# Designing a minibinder against XisI

A phenylalanine on one of the target's helices distinguishes this site on the XisI protein from Leptolyngbya. A serine and a methionine share the helix, a histidine and a proline lie in a loop just before it, and another loop carries charged residues. All structures and outcomes here come from computational modelling and have not been tested experimentally.

Target sequence: MDATCQPNATLDLSPKKNDYRAIVIDVLNQFLHASKDEIETVPVFDTVHDRYQLLDLGWRGEDERVFLPIVHLDLINGKVWIQENRTDVDIARSLMQAGVERQDIVLGLHPPSFRQMGDYAIE

Starting minibinder, 94 residues: SRVSEEELRRRLEGGSRESLIEIIEEFIEELERKLRRVGKSNEIKTAIELAQMLLEHARAGKVSPREMVSLLLDVLRYVRDEEFYDFVVRAVDN

Predicted complex (target, then binder):
Amino acid sequence: MDATCQPNATLDLSPKKNDYRAIVIDVLNQFLHASKDEIETVPVFDTVHDRYQLLDLGWRGEDERVFLPIVHLDLINGKVWIQENRTDVDIARSLMQAGVERQDIVLGLHPPSFRQMGDYAIE
Amino acid sequence: SRVSEEELRRRLEGGSRESLIEIIEEFIEELERKLRRVGKSNEIKTAIELAQMLLEHARAGKVSPREMVSLLLDVLRYVRDEEFYDFVVRAVDN
């Protein structure tokens, strides 16, 4: 979705049930906090292509480089894809509590064959 | 492993529902042992979740034996670890 040009934005009277961008950003911002020691959680949000990632970034001690995507959400065709979650938080539940419908969440980190057996959308 | 995925599938498809459930149970135990040893692995944790979902559906009769084989192989591809692949090969051969 290209957000750089919307010449008739005032004519868009159709509420989009599947425009979850603000919710995704709000949910991910809840993981941001003041740096603890040498590792920082850094947001990388591409609102043009709807890719939303949190990175742990820094050095642990003298010799361990930390550069690790810890959460990655995509907005694809009106649905929130959970592509990675290395936190202890159930992000799908957080999304639902923030207003995302269960059928609009895809567990992208699971193989497609397993999505048919789960409680969320398959795609 | 030198056992190809196609050959492993053939061996697994030769088993009963009950033998496949036992293999899945043993696989989950092996994943859990490995996770305890390494302490933290998102890939192993997810593999356990997938295998547990498969086991639950298998016990409830919600997936056929052929589907169970395909799904088990999907978990092996997901975790992408020769030790687990070889474990399942040994389990089906016993």

The binder initially faces the target with helices 3 and 4. Its Leu50, Leu71 and Val75 rest against the target's Phe114, its Asp74 hydrogen bonds to Ser113, and its Glu43 forms a salt bridge with Arg86. Throughout, residues numbered 84 and above are the target's, and lower numbers are the binder's.

Each step mutates the parent sequence, the best design so far. Mutations carry forward only when a variant becomes the new parent.

## Step 1

What does V63L + Y78R do, in a loop and helix 4 of the binder?

Result: Predicted affinity is essentially unchanged, so the parent sequence stays. Leu63 settles against the target's Met117, which valine only grazed. Arg78 hydrogen bonds to the Leu109 backbone and touches Pro111, whereas tyrosine merely brushed Leu109. These added contacts bring no evident gain.

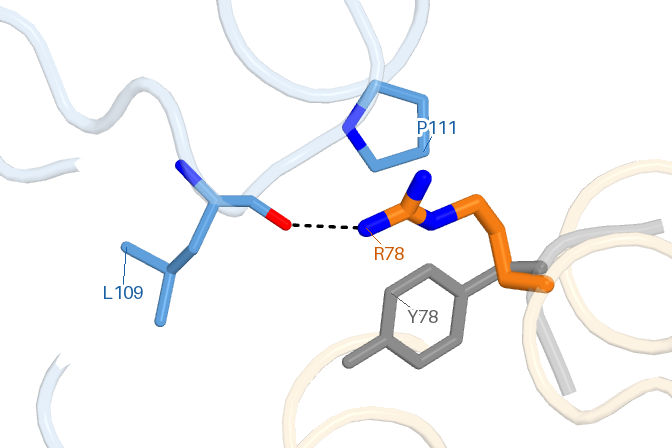
Y78R beside Leu109 and Pro111, with the old side chain gray, the new one orange and target residues blue. In every panel, a dashed line is a polar contact in that particular model; the text follows the consensus of the predictions, so the two can differ.

## Step 2

How does the binder respond to S70R + D74Y, both in helix 4?

Result: This variant is expected to be a stronger binder and becomes the parent sequence. Arg70 reaches the target's Ser113 with a hydrogen bond, where serine had no lasting contact. Tyr74 gives up aspartate's bond to Ser113, but hydrogen bonds to His110 and the Leu109 backbone while lying against His110, Pro111 and Phe114. A ring bearing a hydroxyl plausibly suits this partly polar surface, though either mutation may contribute.

The binder also moves. Asn42 gains contacts with Asp88 and Val89, including a hydrogen bond to the Val89 backbone. The Glu43–Arg86 salt bridge and the Leu50–Pro111 and Leu71–Met117 contacts disappear.

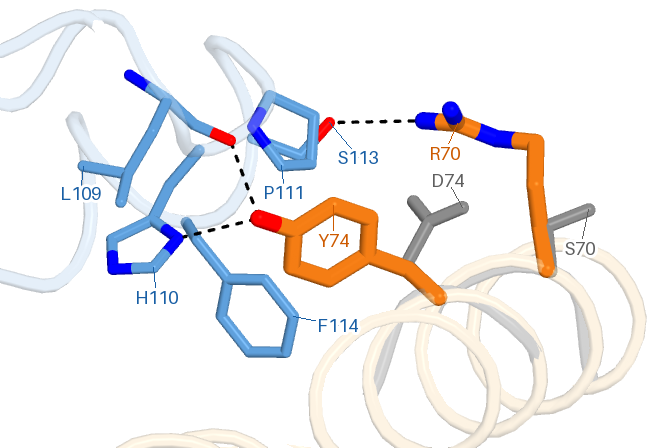
D74Y and S70R near Leu109, His110, Pro111, Ser113 and Phe114, with the old binder laid onto the new pose.

## Step 3

What follows from S41V + V75Q, in a loop and helix 4?

Result: Predicted affinity falls sharply, and the binder cannot be placed reliably. In the parent, Ser41 only skims the target's Asp88, while Val75 sits against Phe114. Polar glutamine may be a poor neighbour for that ring, but the two mutations are not tested separately.

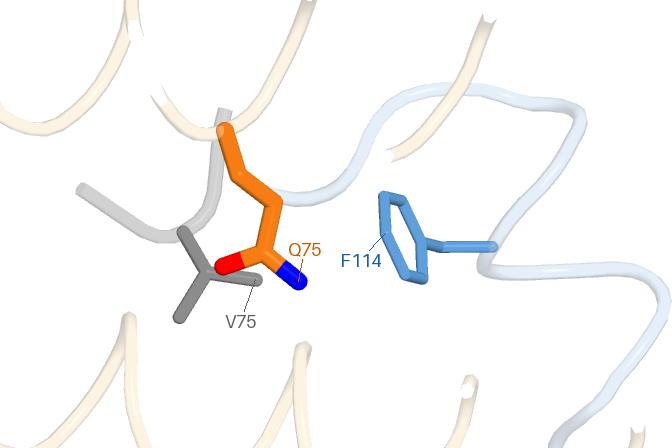
V75Q beside the target's Phe114.

## Step 4

How does N42A + E67A + R80E fare, spanning helix 3, helix 4 and a loop?

Result: A weaker binder is expected. Ala42 loses asparagine's packing and hydrogen bond at the target's Asp88 and Val89, and Ala67 loses glutamate's hydrogen bond to Ser113. Tyr74 also stops packing against His110. Glu80 makes no lasting contact, and any relief from removing a positive charge near Arg86 appears to be outweighed.

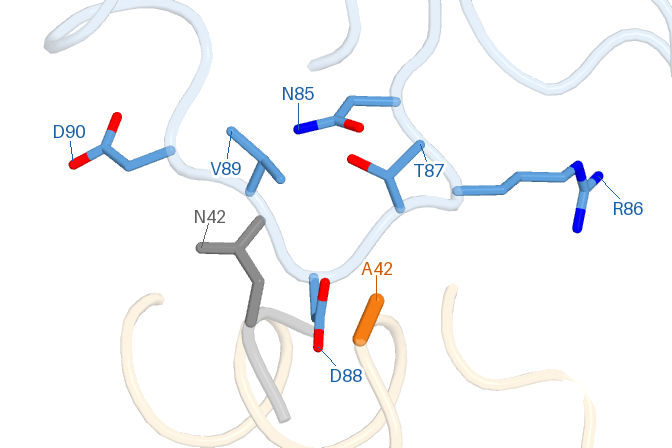
N42A beside the target stretch from Asn85 to Asp90.

## Step 5

What happens with V63A + R70P, in a loop and helix 4?

Result: Predicted affinity drops. Ala63 loses valine's faint touch on the target's Met117, and Pro70 cannot replace arginine's hydrogen bond to Ser113. Proline also lacks a backbone amide hydrogen, so it may disturb the helix.

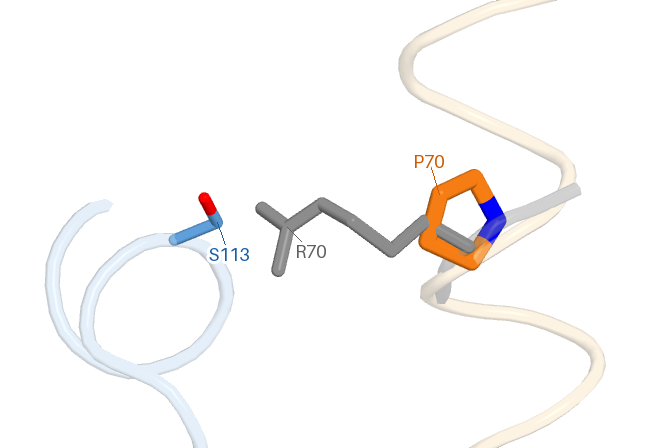
R70P beside the target's Ser113.

## Step 6

What is the effect of H57Y + Y74W, in helices 3 and 4?

Result: The variant is expected to be a much weaker binder. Tyr57 keeps histidine's contact with the target's Met117 and adds a hydrogen bond to its backbone. Trp74 still meets Pro111 and Phe114, but loses both of tyrosine's hydrogen bonds and its packing with His110. The binder shifts, taking Asn42 from Asp88 and Val89 to Arg86. An aromatic ring alone may not be enough at position 74.

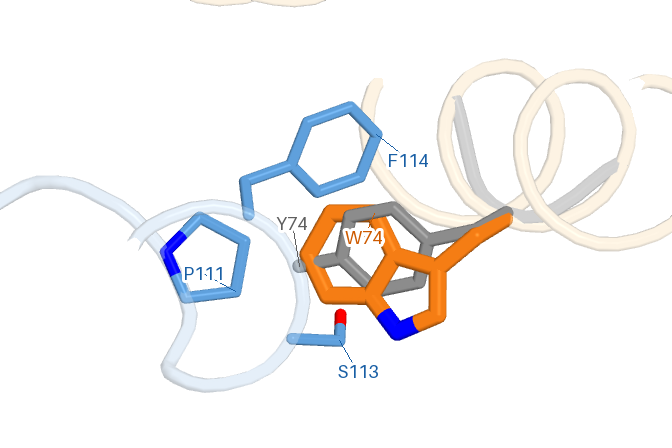
Y74W near Pro111, Ser113 and Phe114, with the old binder laid onto the new pose.

## Step 7

How does T46N + L50F, within helix 3, compare with the parent sequence?

Result: Predicted affinity falls steeply, leaving no dependable model of the complex. Thr46 scarcely reaches the target's His110 in the parent, while Leu50 lies against His110 and Phe114. Phenylalanine's larger, rigid side chain may not fit there, although Asn46 could share the blame.

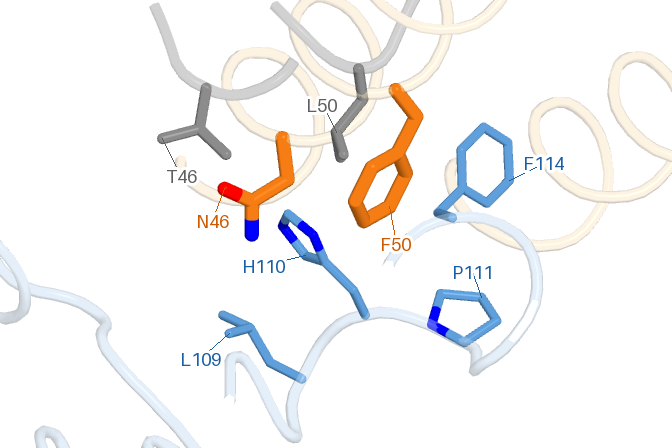
L50F and T46N near Leu109, His110, Pro111 and Phe114.

## Step 8

What comes of L50T + L71E, in helices 3 and 4?

Result: A far weaker binder is expected, and its position is uncertain. Both parent leucines touch the target's Phe114, with Leu50 also meeting His110 and Leu71 meeting Ser113. A shorter polar side chain and a charged one probably make poor cover for the phenyl ring.

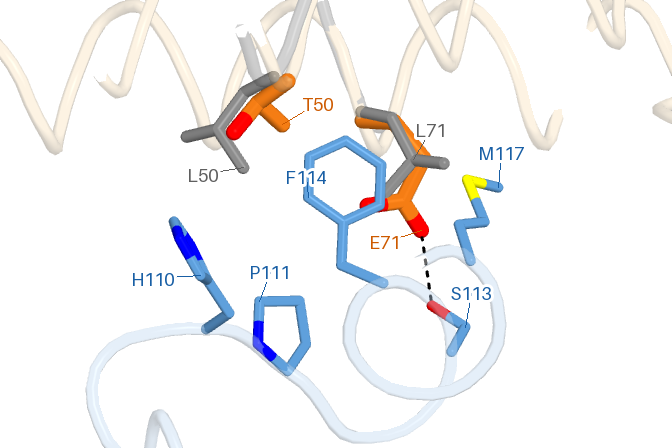
L71E and L50T near His110, Pro111, Ser113, Phe114 and Met117.

## Step 9

Where does M53F + E67L, in helices 3 and 4, take the design?

Result: Predicted affinity goes down. Phe53 keeps methionine's contact with the target's Met117 and extends to Gly118. Leu67 cannot make glutamate's hydrogen bond to Ser113, and Tyr74 loses its packing with His110. Step 4 shows these same two losses, suggesting that Glu67 helps, though neither variant isolates it.

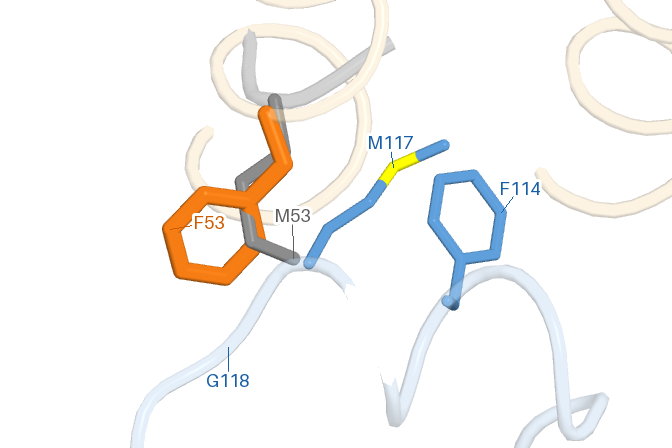
M53F near Phe114, Met117 and Gly118.

## Step 10

What does L50A + Y74T + R80T do, across helix 3, helix 4 and a loop?

Result: The expected binder is much weaker, with no trustworthy placement. Leu50 and Tyr74 both cover the target's His110 and Phe114 in the parent, and their small replacements probably leave gaps. Removing Arg80's charge near Arg86 does not rescue the design.

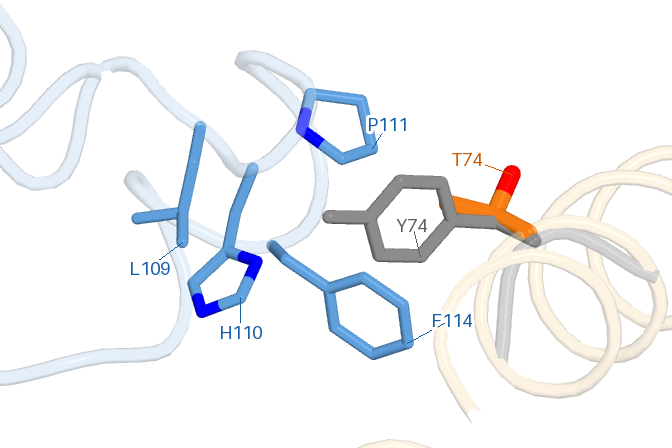
Y74T near Leu109, His110, Pro111 and Phe114, with the variant laid onto the earlier design's pose.

## Step 11

How does the design respond to L54Q + Y74F, in helices 3 and 4?

Result: Predicted affinity plunges, and no convincing arrangement emerges. Glutamine replaces a nonpolar leucine that touches the target's Phe114. Phenylalanine keeps tyrosine's ring but lacks the hydroxyl for hydrogen bonding near Leu109 and His110. Either change could explain the loss.

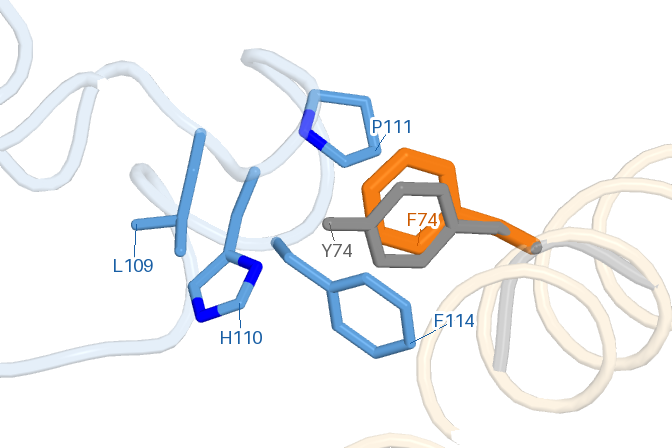
Y74F near Leu109, His110, Pro111 and Phe114, with the variant laid onto the earlier design's pose.

## Step 12

What happens with T46E + H57N, both in helix 3?

Result: Predicted affinity rises, and this variant becomes the parent sequence. Glu46 hydrogen bonds to and lies against the target's His110, which threonine hardly reached. Its length and carboxylate plausibly suit the histidine ring. Asn57 preserves the contact with Met117, while Asn42 loses its bond to the Val89 backbone. The gain belongs to the pair.

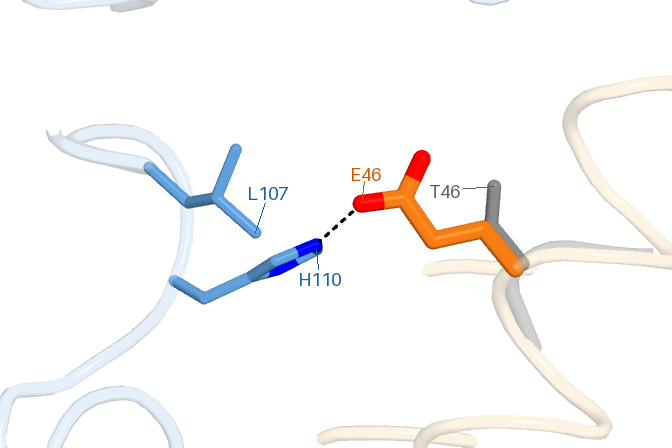
T46E near Leu107 and His110.

## Step 13

What follows from N42T + Y78E, in helices 3 and 4?

Result: This is expected to be a considerably weaker binder. Thr42 loses asparagine's contacts with the target's Asp88 and Val89, and Glu78 loses tyrosine's contact with His110. The Glu46 packing and Tyr74 hydrogen bond at His110 also vanish, suggesting that the contacts around this histidine support one another.

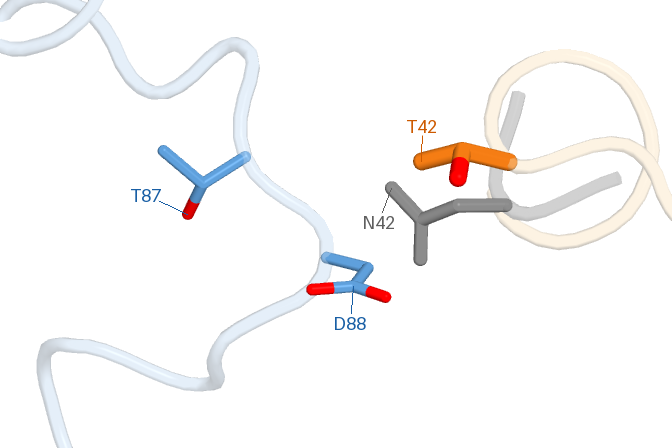
N42T near Thr87 and Asp88, with the old binder laid onto the new pose.

## Step 14

How does M53W + L54G fare, at adjacent positions in helix 3?

Result: There is a large fall in predicted affinity. Trp53 reaches the target's Phe114 and Gln116 as well as Met117, but Gly54 gives up leucine's contact with Phe114 and may loosen the helix. Packing is also lost for Glu46–His110, Asn57–Met117 and Leu71–Ser113. Lys40 now touches Asp88 and Lys45 forms a salt bridge with Asp90, though Glu46 approaches that same negative charge.

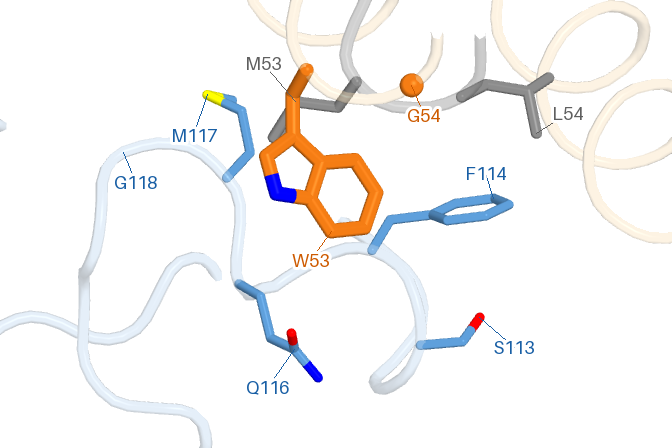
M53W and L54G near Ser113, Phe114, Gln116, Met117 and Gly118.

## Step 15

What is the effect of G15V + Y74D, in a loop and helix 4?

Result: A far weaker binder is expected. Position 15 has no lasting target contact either way. Asp74 trades all of tyrosine's contacts for its original hydrogen bond to the target's Ser113. The binder shifts, regaining starting contacts with Arg86 and Pro111 while losing Asn42's contacts with Asp88 and Val89 and Glu46's packing with His110. Losing tyrosine is the likelier cause, although Val15 could affect the fold.

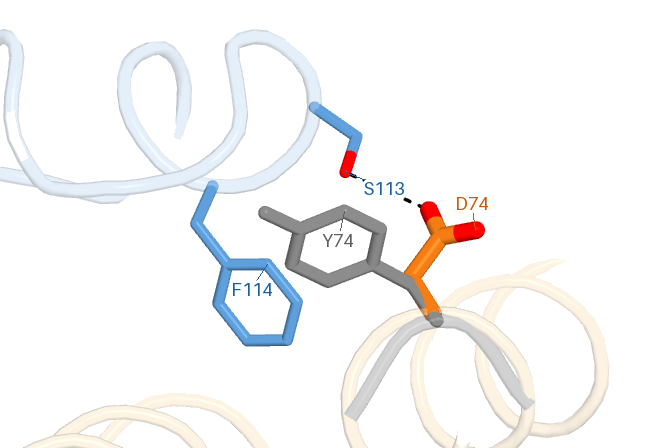
Y74D near Ser113 and Phe114, with the old binder laid onto the new pose.

## Step 16

What comes of I21E + N42F + E43K, in helices 2 and 3?

Result: The variant is expected to be a stronger binder and becomes the parent sequence. Like asparagine, Phe42 meets the target's Asp88 and Val89, but it also reaches Asp90 and adds a backbone hydrogen bond with Asp88. Its broad ring may cover this loop better. Lys43 only brushes Asp88, though its charge could suit the acidic loop better than the glutamate, which had no lasting contact. Position 21 stays clear of the target, and Glu46 loses its packing with His110 but keeps the hydrogen bond. No single mutation can be credited.

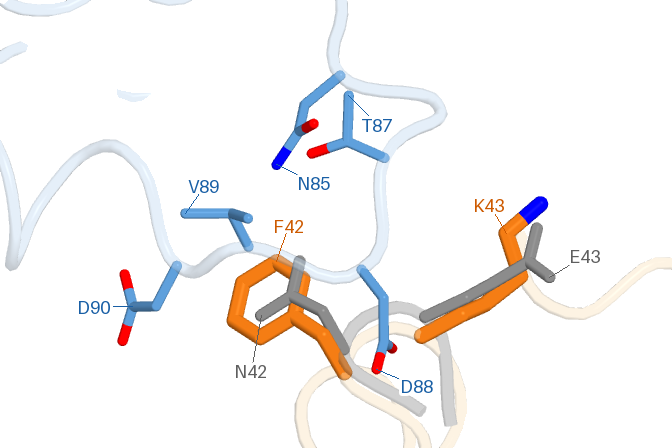
N42F and E43K near Asn85, Thr87, Asp88, Val89 and Asp90.

## The final design

The best design combines I21E + N42F + E43K + T46E + H57N + S70R + D74Y. Its predicted affinity is far above the starting design's, and its interface is modelled with confidence.

Final sequence: SRVSEEELRRRLEGGSRESLEEIIEEFIEELERKLRRVGKSFKIKEAIELAQMLLENARAGKVSPREMVRLLLYVLRYVRDEEFYDFVVRAVDN

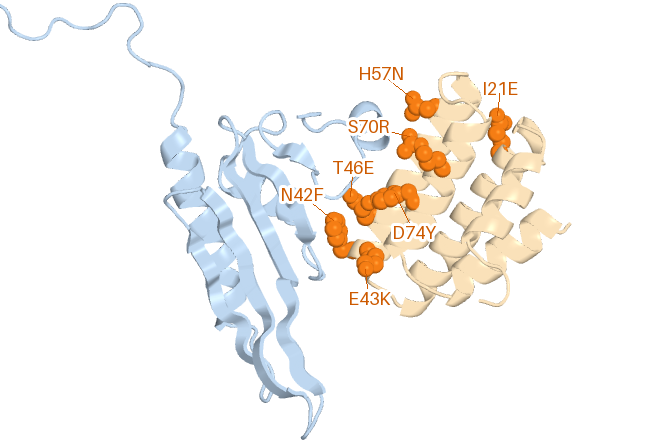
The whole final complex, with the target pale blue, the binder pale orange and side chains that differ from the start as orange spheres.

## What this target wants

The predictions favor nonpolar side chains around the target's Phe114, supplied by the binder's Leu50, Leu54, Leu71 and Val75. They also favor tyrosine at position 74, which combines ring packing with hydrogen bonds to His110 and the Leu109 backbone. Variants carrying Trp, Phe, Thr or Asp there all have much lower predicted affinity.

Around this centre, the favored design has a long acidic side chain at 46 and a tyrosine at 78 for His110, a long hydrogen bond donor at 70 for Ser113, and an aromatic ring at 42 for the Asp88–Asp90 loop. Met53 and Asn57 meet Met117. Like charges remain close in the Lys45–Arg93 and Arg80–Arg86 pairs, with no demonstrated gain from removing them.

The predictions discourage small or polar replacements around Phe114, bulky rings at 50 or 53, alanine or threonine at 42, nonpolar residues at 67, proline at 70 and glutamate at 78. Because every step combines mutations, these preferences are inferences about individual positions.